The target is a DUF3572 domain-containing protein from Pacificimonas.

Target sequence: MLQSGSQDAQIVALRALTYILTEEKRAARFLSLTGYGVDDLRQAADSPQVQQAVFAFLAGYEPDLLGCAEELDMTPEELAAYAQPDRAEI

Starting antibody Fv, numbered sequentially along each chain: VH: DVKLVESGGGLVKLGGSLKLSCAASGFTFDLSAMSWVRQTPEKRLELVAVILNDEDEKYYPDTVKGRFTISRDNAQNTLYLQMSSLKSEDTALYYCARLDVSASYITFYWGQGTTLTVSS VL: DVVMTQTPLSLPVSLGDQASISCRSSQSLLNSFGPNNLHWYLQKPGQSPKLLIYKASNRASGVPDRFSGSGSGTDFTLKISRVEAEDLGVYFCSQHYWGLYTFGGGTKLEIK

Folding the sequences together gives this model.
Amino acid sequence: MLQSGSQDAQIVALRALTYILTEEKRAARFLSLTGYGVDDLRQAADSPQVQQAVFAFLAGYEPDLLGCAEELDMTPEELAAYAQPDRAEI
Amino acid sequence: DVKLVESGGGLVKLGGSLKLSCAASGFTFDLSAMSWVRQTPEKRLELVAVILNDEDEKYYPDTVKGRFTISRDNAQNTLYLQMSSLKSEDTALYYCARLDVSASYITFYWGQGTTLTVSS
Amino acid sequence: DVVMTQTPLSLPVSLGDQASISCRSSQSLLNSFGPNNLHWYLQKPGQSPKLLIYKASNRASGVPDRFSGSGSGTDFTLKISRVEAEDLGVYFCSQHYWGLYTFGGGTKLEIK
């Protein structure tokens, strides 16, 4: 079941962000990696920058990808396809 | 109050190995990313390693990748840095640092540091 | 890696002077992740660095209003409107990208 029909990346990103933020330790990892504060996310959760950060976060750590895919009723391959292989390294 | 106490520094020969420790208290350790940051004799600050609160996700700059390993024990509130293949440029004051996450920003809270000197 | 270039490296002042310190990043800090993760630290002699300014322009708790930060993208400035003795030390800028931090080379604020 590859990326069924009408779901767009922004909707998937918002659902994934919700998953990320529902568990305290996972949320802490997301904030630590991205530099967003909670207030930043409250104000701009649907921005392209947050969308990219969400998909980069999931693609960067398999347990998060697998857990999010299960929660969203997607295959991990479908969910990973939203992530760009262009995550920058410092 | 947040308290970070580094230990294990000393004098080591080129190519040698050393393990640093940092005892942490005053915050929820398993919700904080932790790091080692060093200050060279020229007073430059350089990130050495970051480890996320899951004990698993670790990040290194290229200067130390393959030579240094960060680890943590969340049950003991302790952070570690295992260093090997030490070079003269690794001589520095090594800080244990907590990545302090707040509603509005993320920044470091720093310990007092422990000194590593690499000699020939 | 994002390189942070800080100028000047040494800034001699008289007490009461205005001081200005520049930090430039090798790439825009407004990239794909959005938040302006440019911070300023002061390291007084014998101490570890302490946060002064976060997200380019916000003063940390307890920091006097004579400190101000500005800038966006690649160019950032820290200003001290009237230098006091307690302000002496080394100032560092820093940026954060995906768990990795880089720092400017430092600016030593010292008495002429």

All structures and binding changes here are computed predictions, not laboratory measurements.

## Round 1: VH L31I/A103N

Problem: VH Leu31 rests against target Glu24 and Lys25, while VH Ala103 makes backbone hydrogen bonds with target Val38 and Asp39. Does L31I/A103N improve binding, or is it a liability?

Solution: It's a large predicted liability, and the starting design remains the incumbent. Ile31 keeps both neighbors, but Asn103 has no steady contact. That loss may contribute, though neither mutation is tested alone.

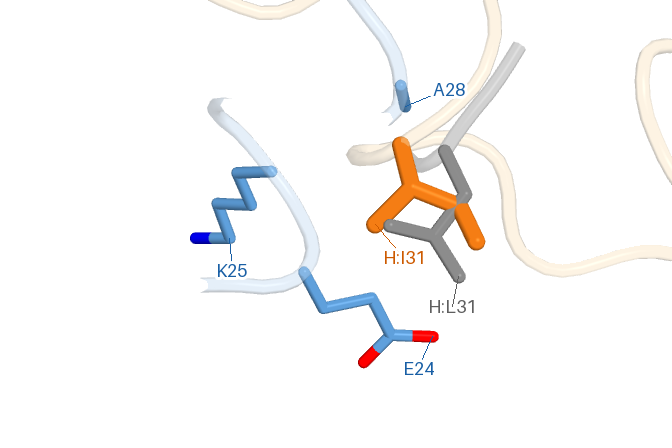
VH L31I beside target Glu24, Lys25 and Ala28, with the old side chain gray, the new one orange and target residues blue. The close-ups each come from a single predicted structure, whose polar contacts are dashed; the discussion ignores those that don't recur across predictions.

## Round 2: VH L52P, VL G99K

Problem: VH Leu52 lies against target Arg29 and Leu33, and VL Gly99 bonds backbone to backbone with that leucine. Is binding stronger or weaker with VH L52P plus VL G99K?

Solution: Much weaker, as predicted, so both are dropped. The model cannot place this variant reliably. Proline restricts a backbone and replacing glycine removes flexibility, so either could distort its loop.

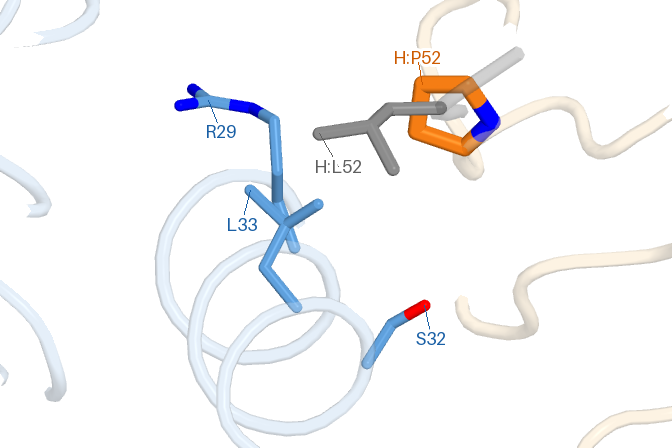
VH L52P with target Arg29, Ser32 and Leu33.

## Round 3: VH E57Q

Problem: VH Glu57 forms a salt bridge with target Arg29, touches Tyr61 and sits near the similarly charged Asp64. Briefly: E57Q and binding?

Solution: Predicted binding improves, making this the incumbent. Gln57 keeps the Tyr61 contact and gives up the salt bridge. Relieving repulsion from Asp64 probably outweighs that loss, especially since VH Asp54 also pairs with Arg29.

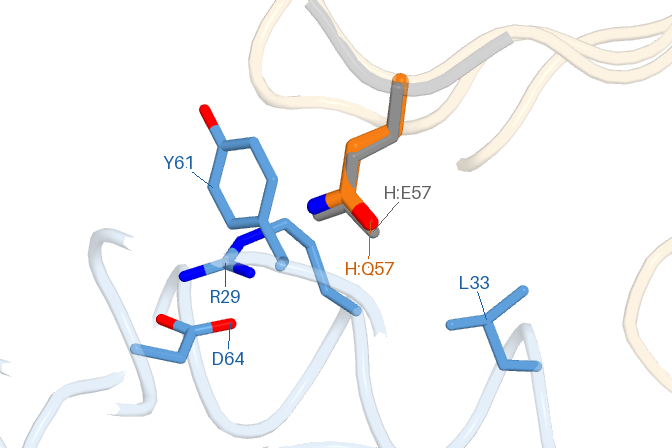
VH E57Q with target Arg29, Leu33, Tyr61 and Asp64.

## Round 4: VH N53R/I106Y

Problem: VH Asn53 hydrogen-bonds to the backbone of target Lys25, and VH Ile106 nestles against target Leu31, Ser32 and Gly35. Does N53R/I106Y help or hurt?

Solution: It hurts predicted binding badly and is discarded. No dependable pose emerges. Both replacements are bulkier, and arginine adds positive charge near target Lys25 and Arg29, so crowding or repulsion is plausible.

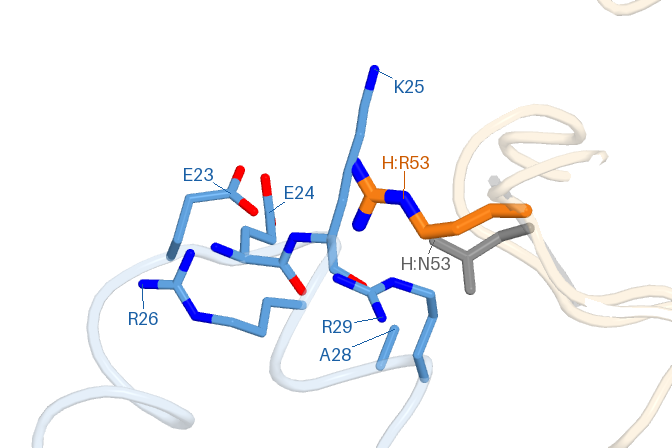
VH N53R, laid onto the incumbent's pose, with target residues including Lys25, Arg26 and Arg29.

## Round 5: VL P35I

Problem: VL Pro35 sits against target Gly35 and Tyr36. Which word fits the P35I variant's binding, stronger or weaker?

Solution: Far weaker in the model, so proline stays. Ile35 only grazes target Asp40. Nearby, VL Phe33 trades target Gln52 and Ala56 for other contacts, and VL Asn37 loses its hydrogen bond to target Thr34. Proline's rigid ring probably holds this loop in shape.

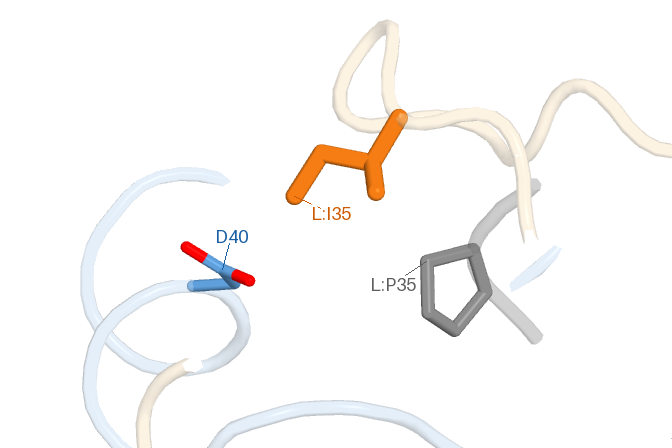
VL P35I with target Asp40, the old binder laid onto the new pose.

## Round 6: VL Y97D

Problem: VL Tyr97 has no steady contact with the target. What does Y97D do to binding?

Solution: Essentially nothing is predicted to change, and the incumbent stands. Asp97 also makes no lasting contact, which may explain the tolerance, although VL His96 stops packing against target Leu33 and Thr34.

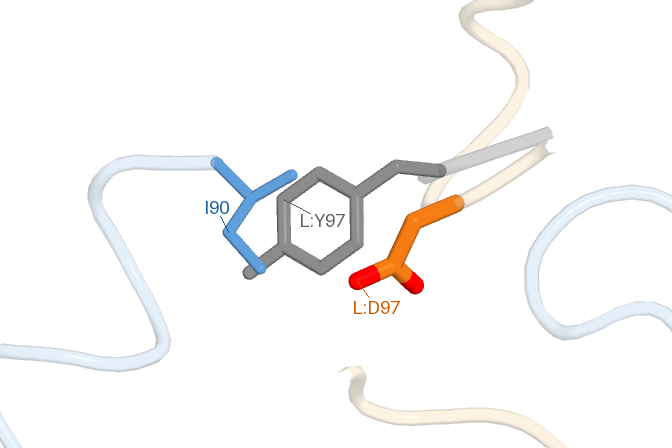
VL Y97D with target Ile90.

## Round 7: VH V101Y/Y105H

Problem: VH Val101 brushes target Leu31, and VH Tyr105 brushes target Gly37. Is V101Y/Y105H an improvement or a liability?

Solution: Neither; it's neutral in the prediction and is not kept. Tyr101 covers target Leu31, Ser32 and Gly35, but His105 makes no steady contact and VH Ala103 loses its backbone bonds. Gains and losses may cancel. Losing those bonds therefore need not explain round 1 by itself.

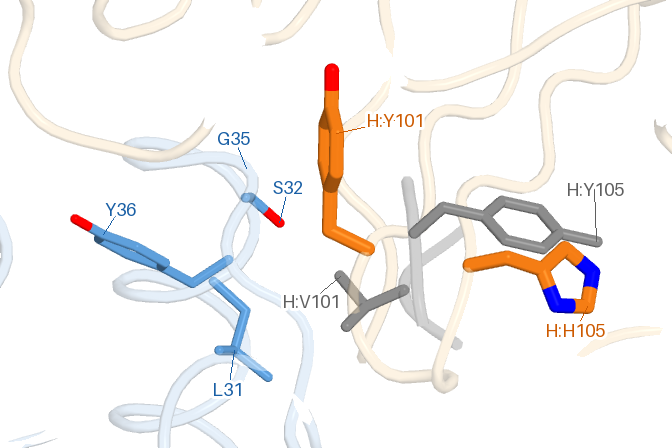
VH V101Y/Y105H with target Leu31, Ser32, Gly35 and Tyr36.

## Round 8: VH Q57R/Y59V

Problem: VH Gln57 leans on target Tyr61, and VH Tyr59 on target Leu33. Does Q57R/Y59V make binding stronger or weaker?

Solution: Much weaker, by prediction, so the incumbent holds. Arg57 touches target Gly60 and Tyr61, while the short Val59 no longer reaches Leu33. Lost packing or positive charge near target Arg29 could be responsible.

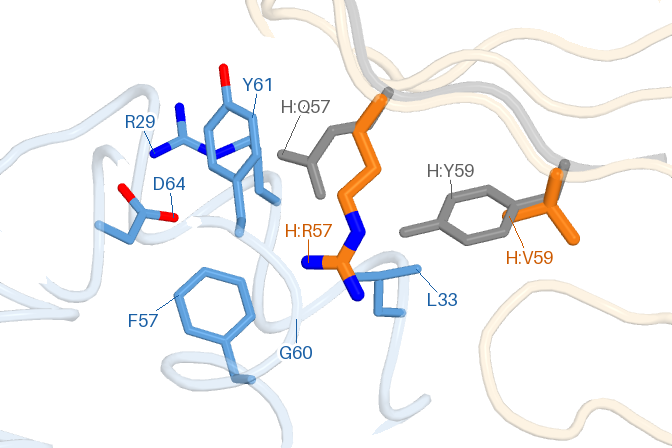
VH Q57R/Y59V with target residues including Arg29, Leu33, Gly60 and Tyr61.

## Round 9: VH L52F

Problem: VH Leu52 fits against target Arg29 and Leu33. Briefly: L52F and binding?

Solution: Predicted binding falls sharply, so leucine stays. Phe52 keeps both contacts and adds target Ser32, so the contacts don't explain the drop. The larger, rigid ring may fit poorly.

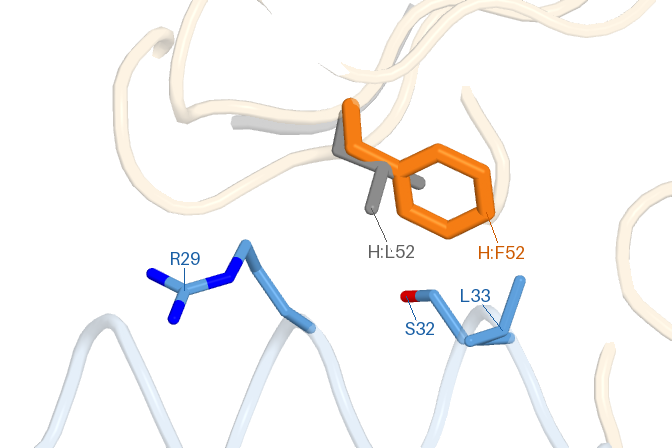
VH L52F with target Arg29, Ser32 and Leu33.

## Round 10: VH D54S, VL Y101D

Problem: VH Asp54 forms a salt bridge with target Arg29, whereas VL Tyr101 has no steady target contact. Does VH D54S with VL Y101D help or hurt?

Solution: The pair hurts predicted binding and is rejected. Ser54 only skims target Arg29 and Tyr61, although VH Gln57 now hydrogen-bonds to Arg29. The missing salt bridge is a likely cost, but Asp101, still out of contact, might act indirectly, since VL His96 also loses packing.

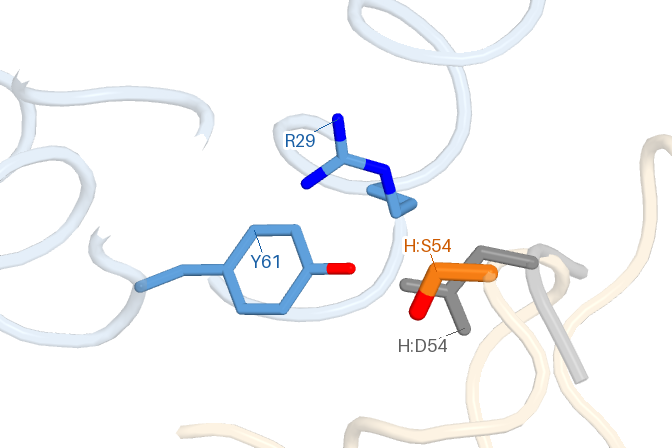
VH D54S with target Arg29 and Tyr61.

## Round 11: VL F33L

Problem: VL Phe33 covers target Gln52, Ala53 and Ala56, and its backbone hydrogen-bonds to target Tyr36. Is the F33L variant's binding stronger or weaker?

Solution: Neither; it is predicted to be about equal, and phenylalanine stays. Leu33 in VL keeps the hydrogen bond and Gln52 but leaves both alanines, suggesting that the ring's extra reach adds little.

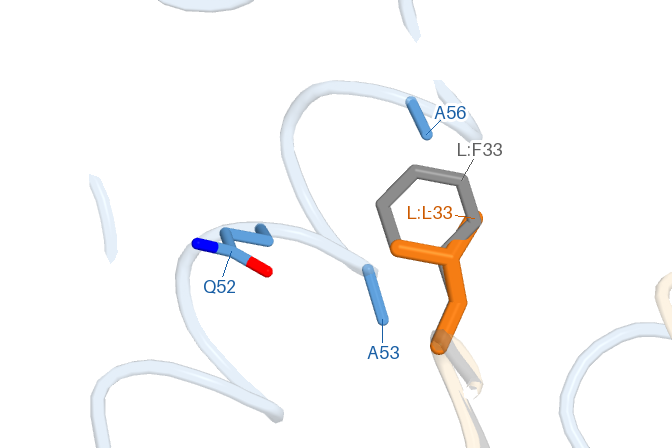
VL F33L with target Gln52, Ala53 and Ala56.

## Round 12: VH Q57E, VL P35I

Problem: VH Gln57 touches target Tyr61, and VL Pro35 touches target Gly35 and Tyr36. How does VH Q57E with VL P35I affect binding?

Solution: It severely impairs predicted binding and is discarded. The model settles on no trustworthy pose. Each substitution is unfavorable alone (rounds 3 and 5), so renewed repulsion and a disturbed loop probably combine.

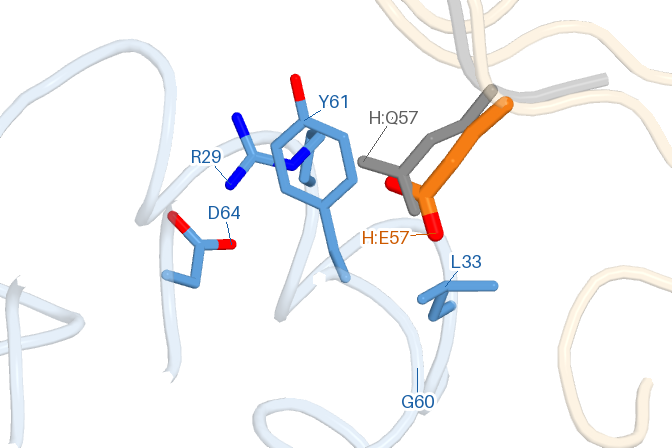
VH Q57E with target residues including Arg29, Tyr61 and Asp64.

## Round 13: VH L52E

Problem: VH Leu52 contacts both the charged target Arg29 and the hydrophobic target Leu33. Does L52E improve binding, or is it a liability?

Solution: It's a predicted liability and is not kept. Glu52 retains both contacts and hydrogen-bonds to target Ser32, but forms no salt bridge with Arg29, and VH Asp30 loses its own with target Lys25. Together with round 9, this suggests a site suited to a medium-sized nonpolar side chain.

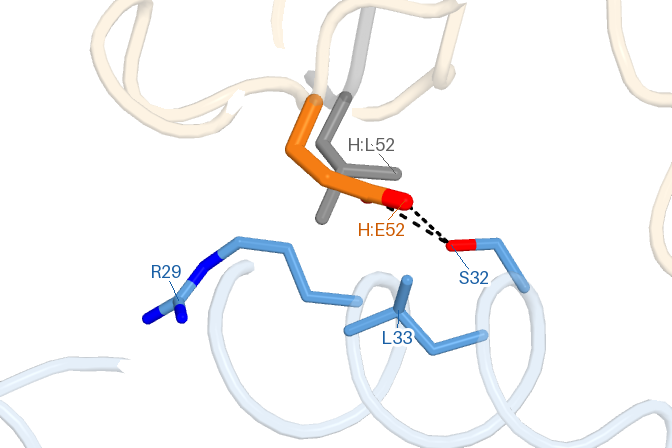
VH L52E with target Arg29, Ser32 and Leu33.

## Round 14: VL H96T

Problem: VL His96 presses on target Leu33 and Thr34 and hydrogen-bonds to the Leu33 backbone. With H96T, is binding stronger or weaker?

Solution: Weaker, the model predicts, so histidine stays. Thr96 makes no steady contact. Threonine can hydrogen-bond too, but is probably too short here.

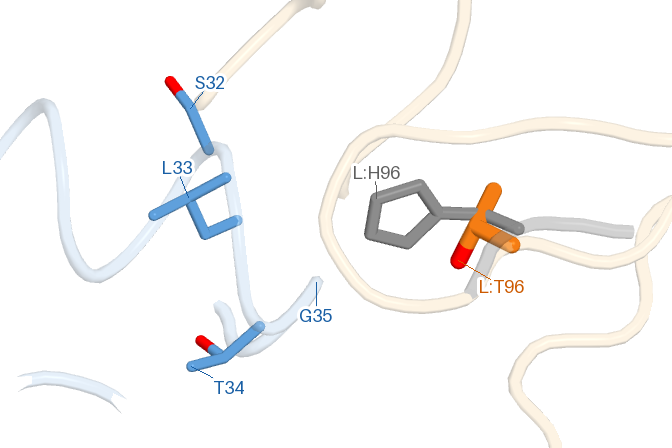
VL H96T with target Ser32, Leu33, Thr34 and Gly35.

## Round 15: VH S102I, VL W98L

Problem: VH Ser102 grazes target Gly37 and Val38, while VL Trp98 spans target Leu33, Thr34, Ala56 and Phe57. Briefly: VH S102I plus VL W98L, and binding?

Solution: Predicted binding suffers, and both are dropped. Ile102 just reaches Gly37, and Leu98 just reaches Leu33. Losing tryptophan's broad hydrophobic face is the likelier cause, though it is not isolated.

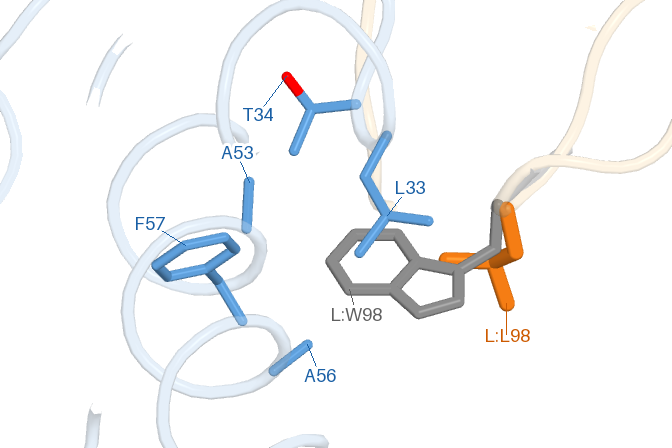
VL W98L with target Leu33, Thr34, Ala53, Ala56 and Phe57.

## Round 16: VL Y97D/L100R

Problem: Neither VL Tyr97 nor VL Leu100 holds a steady target contact. Does Y97D/L100R help or hurt?

Solution: It helps predicted binding and becomes the incumbent. Arg100 hydrogen-bonds to the backbone of target Ile90, and Asp97 lightly touches target Leu33. VL Phe33 also gains target Arg87, while VH Tyr59 leaves Leu33. Since Y97D alone is neutral, arginine's long reach probably supplies the gain, perhaps with help from Asp97.

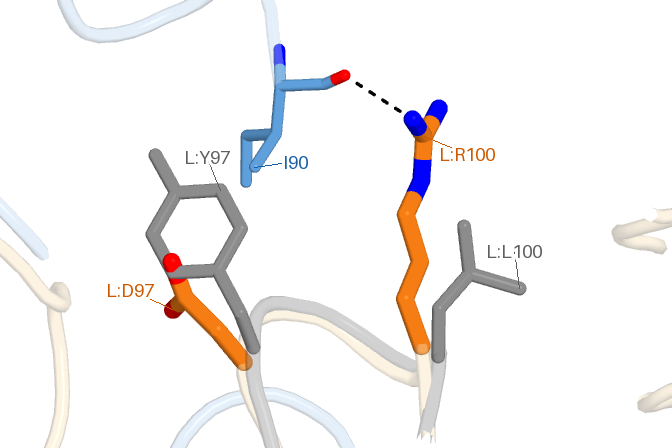
VL Y97D/L100R with target Ile90.

## Round 17: VL F33N/P35I

Problem: VL Phe33 bonds to target Tyr36 and covers Gln52, Ala53, Ala56 and Arg87, while VL Pro35 rests on target Gly35 and Tyr36. Does F33N/P35I give stronger or weaker binding?

Solution: Far weaker predicted binding, so the incumbent remains. Asn33 makes only glancing contacts, Ile35 moves onto target Asp40, and VL Asn37, His96 and Arg100 lose hydrogen bonds. P35I is damaging alone in round 5, so the share due to F33N is unclear.

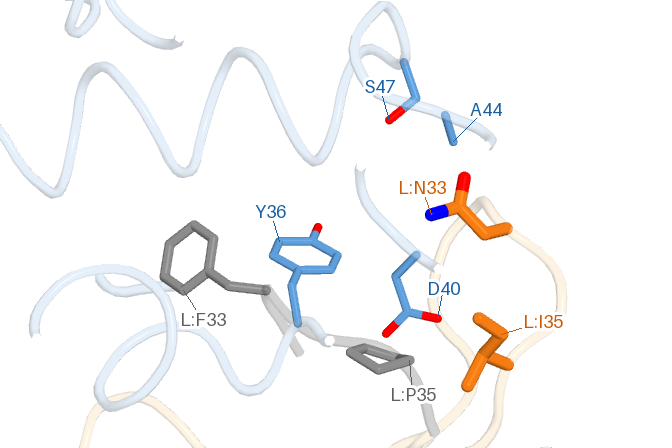
VL F33N/P35I with target Tyr36, Asp40, Ala44 and Ser47, the old binder laid onto the new pose.

## What the target wants

The best design carries VH E57Q and VL Y97D/L100R. Its interface is confidently modelled, and it is predicted to bind far better than the start.

Final sequence: VH: DVKLVESGGGLVKLGGSLKLSCAASGFTFDLSAMSWVRQTPEKRLELVAVILNDEDQKYYPDTVKGRFTISRDNAQNTLYLQMSSLKSEDTALYYCARLDVSASYITFYWGQGTTLTVSS VL: DVVMTQTPLSLPVSLGDQASISCRSSQSLLNSFGPNNLHWYLQKPGQSPKLLIYKASNRASGVPDRFSGSGSGTDFTLKISRVEAEDLGVYFCSQHDWGRYTFGGGTKLEIK

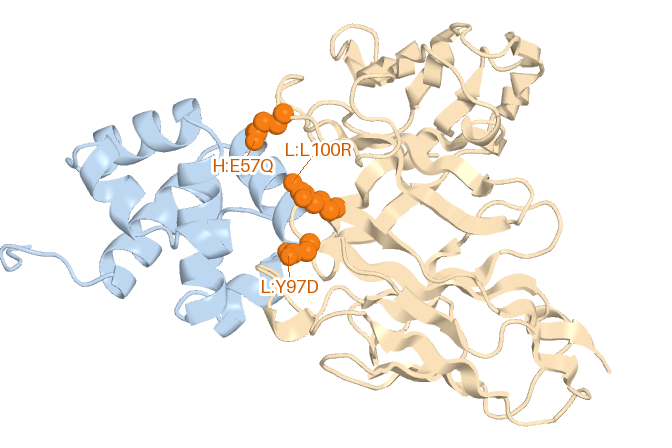
The final complex, with the target pale blue, the binder pale orange and the side chains that differ from the start as orange spheres.

The predictions favor a close fit around target Leu33: a medium-sized hydrophobe at VH 52, histidine at VL 96 and probably a broad aromatic at VL 98. They favor proline at VL 35 against target Gly35 and Tyr36, with either phenylalanine or leucine at VL 33.

Around target Arg29, they favor neutral glutamine at VH 57 and probably an acid at VH 54. Arginine at VL 100, reaching target Ile90, appears useful alongside VL Asp97. The salt bridges from VH Asp30 to target Lys25 and VL Lys55 to target Asp40 are present in the final model, but neither position is tested.

The predictions argue against negative charge near target Asp64, a ring or an acid at VH 52, a short side chain at VL 96 and isoleucine at VL 35. Extra contacts alone are a poor guide, since a side chain can touch more of this target and still lower predicted binding.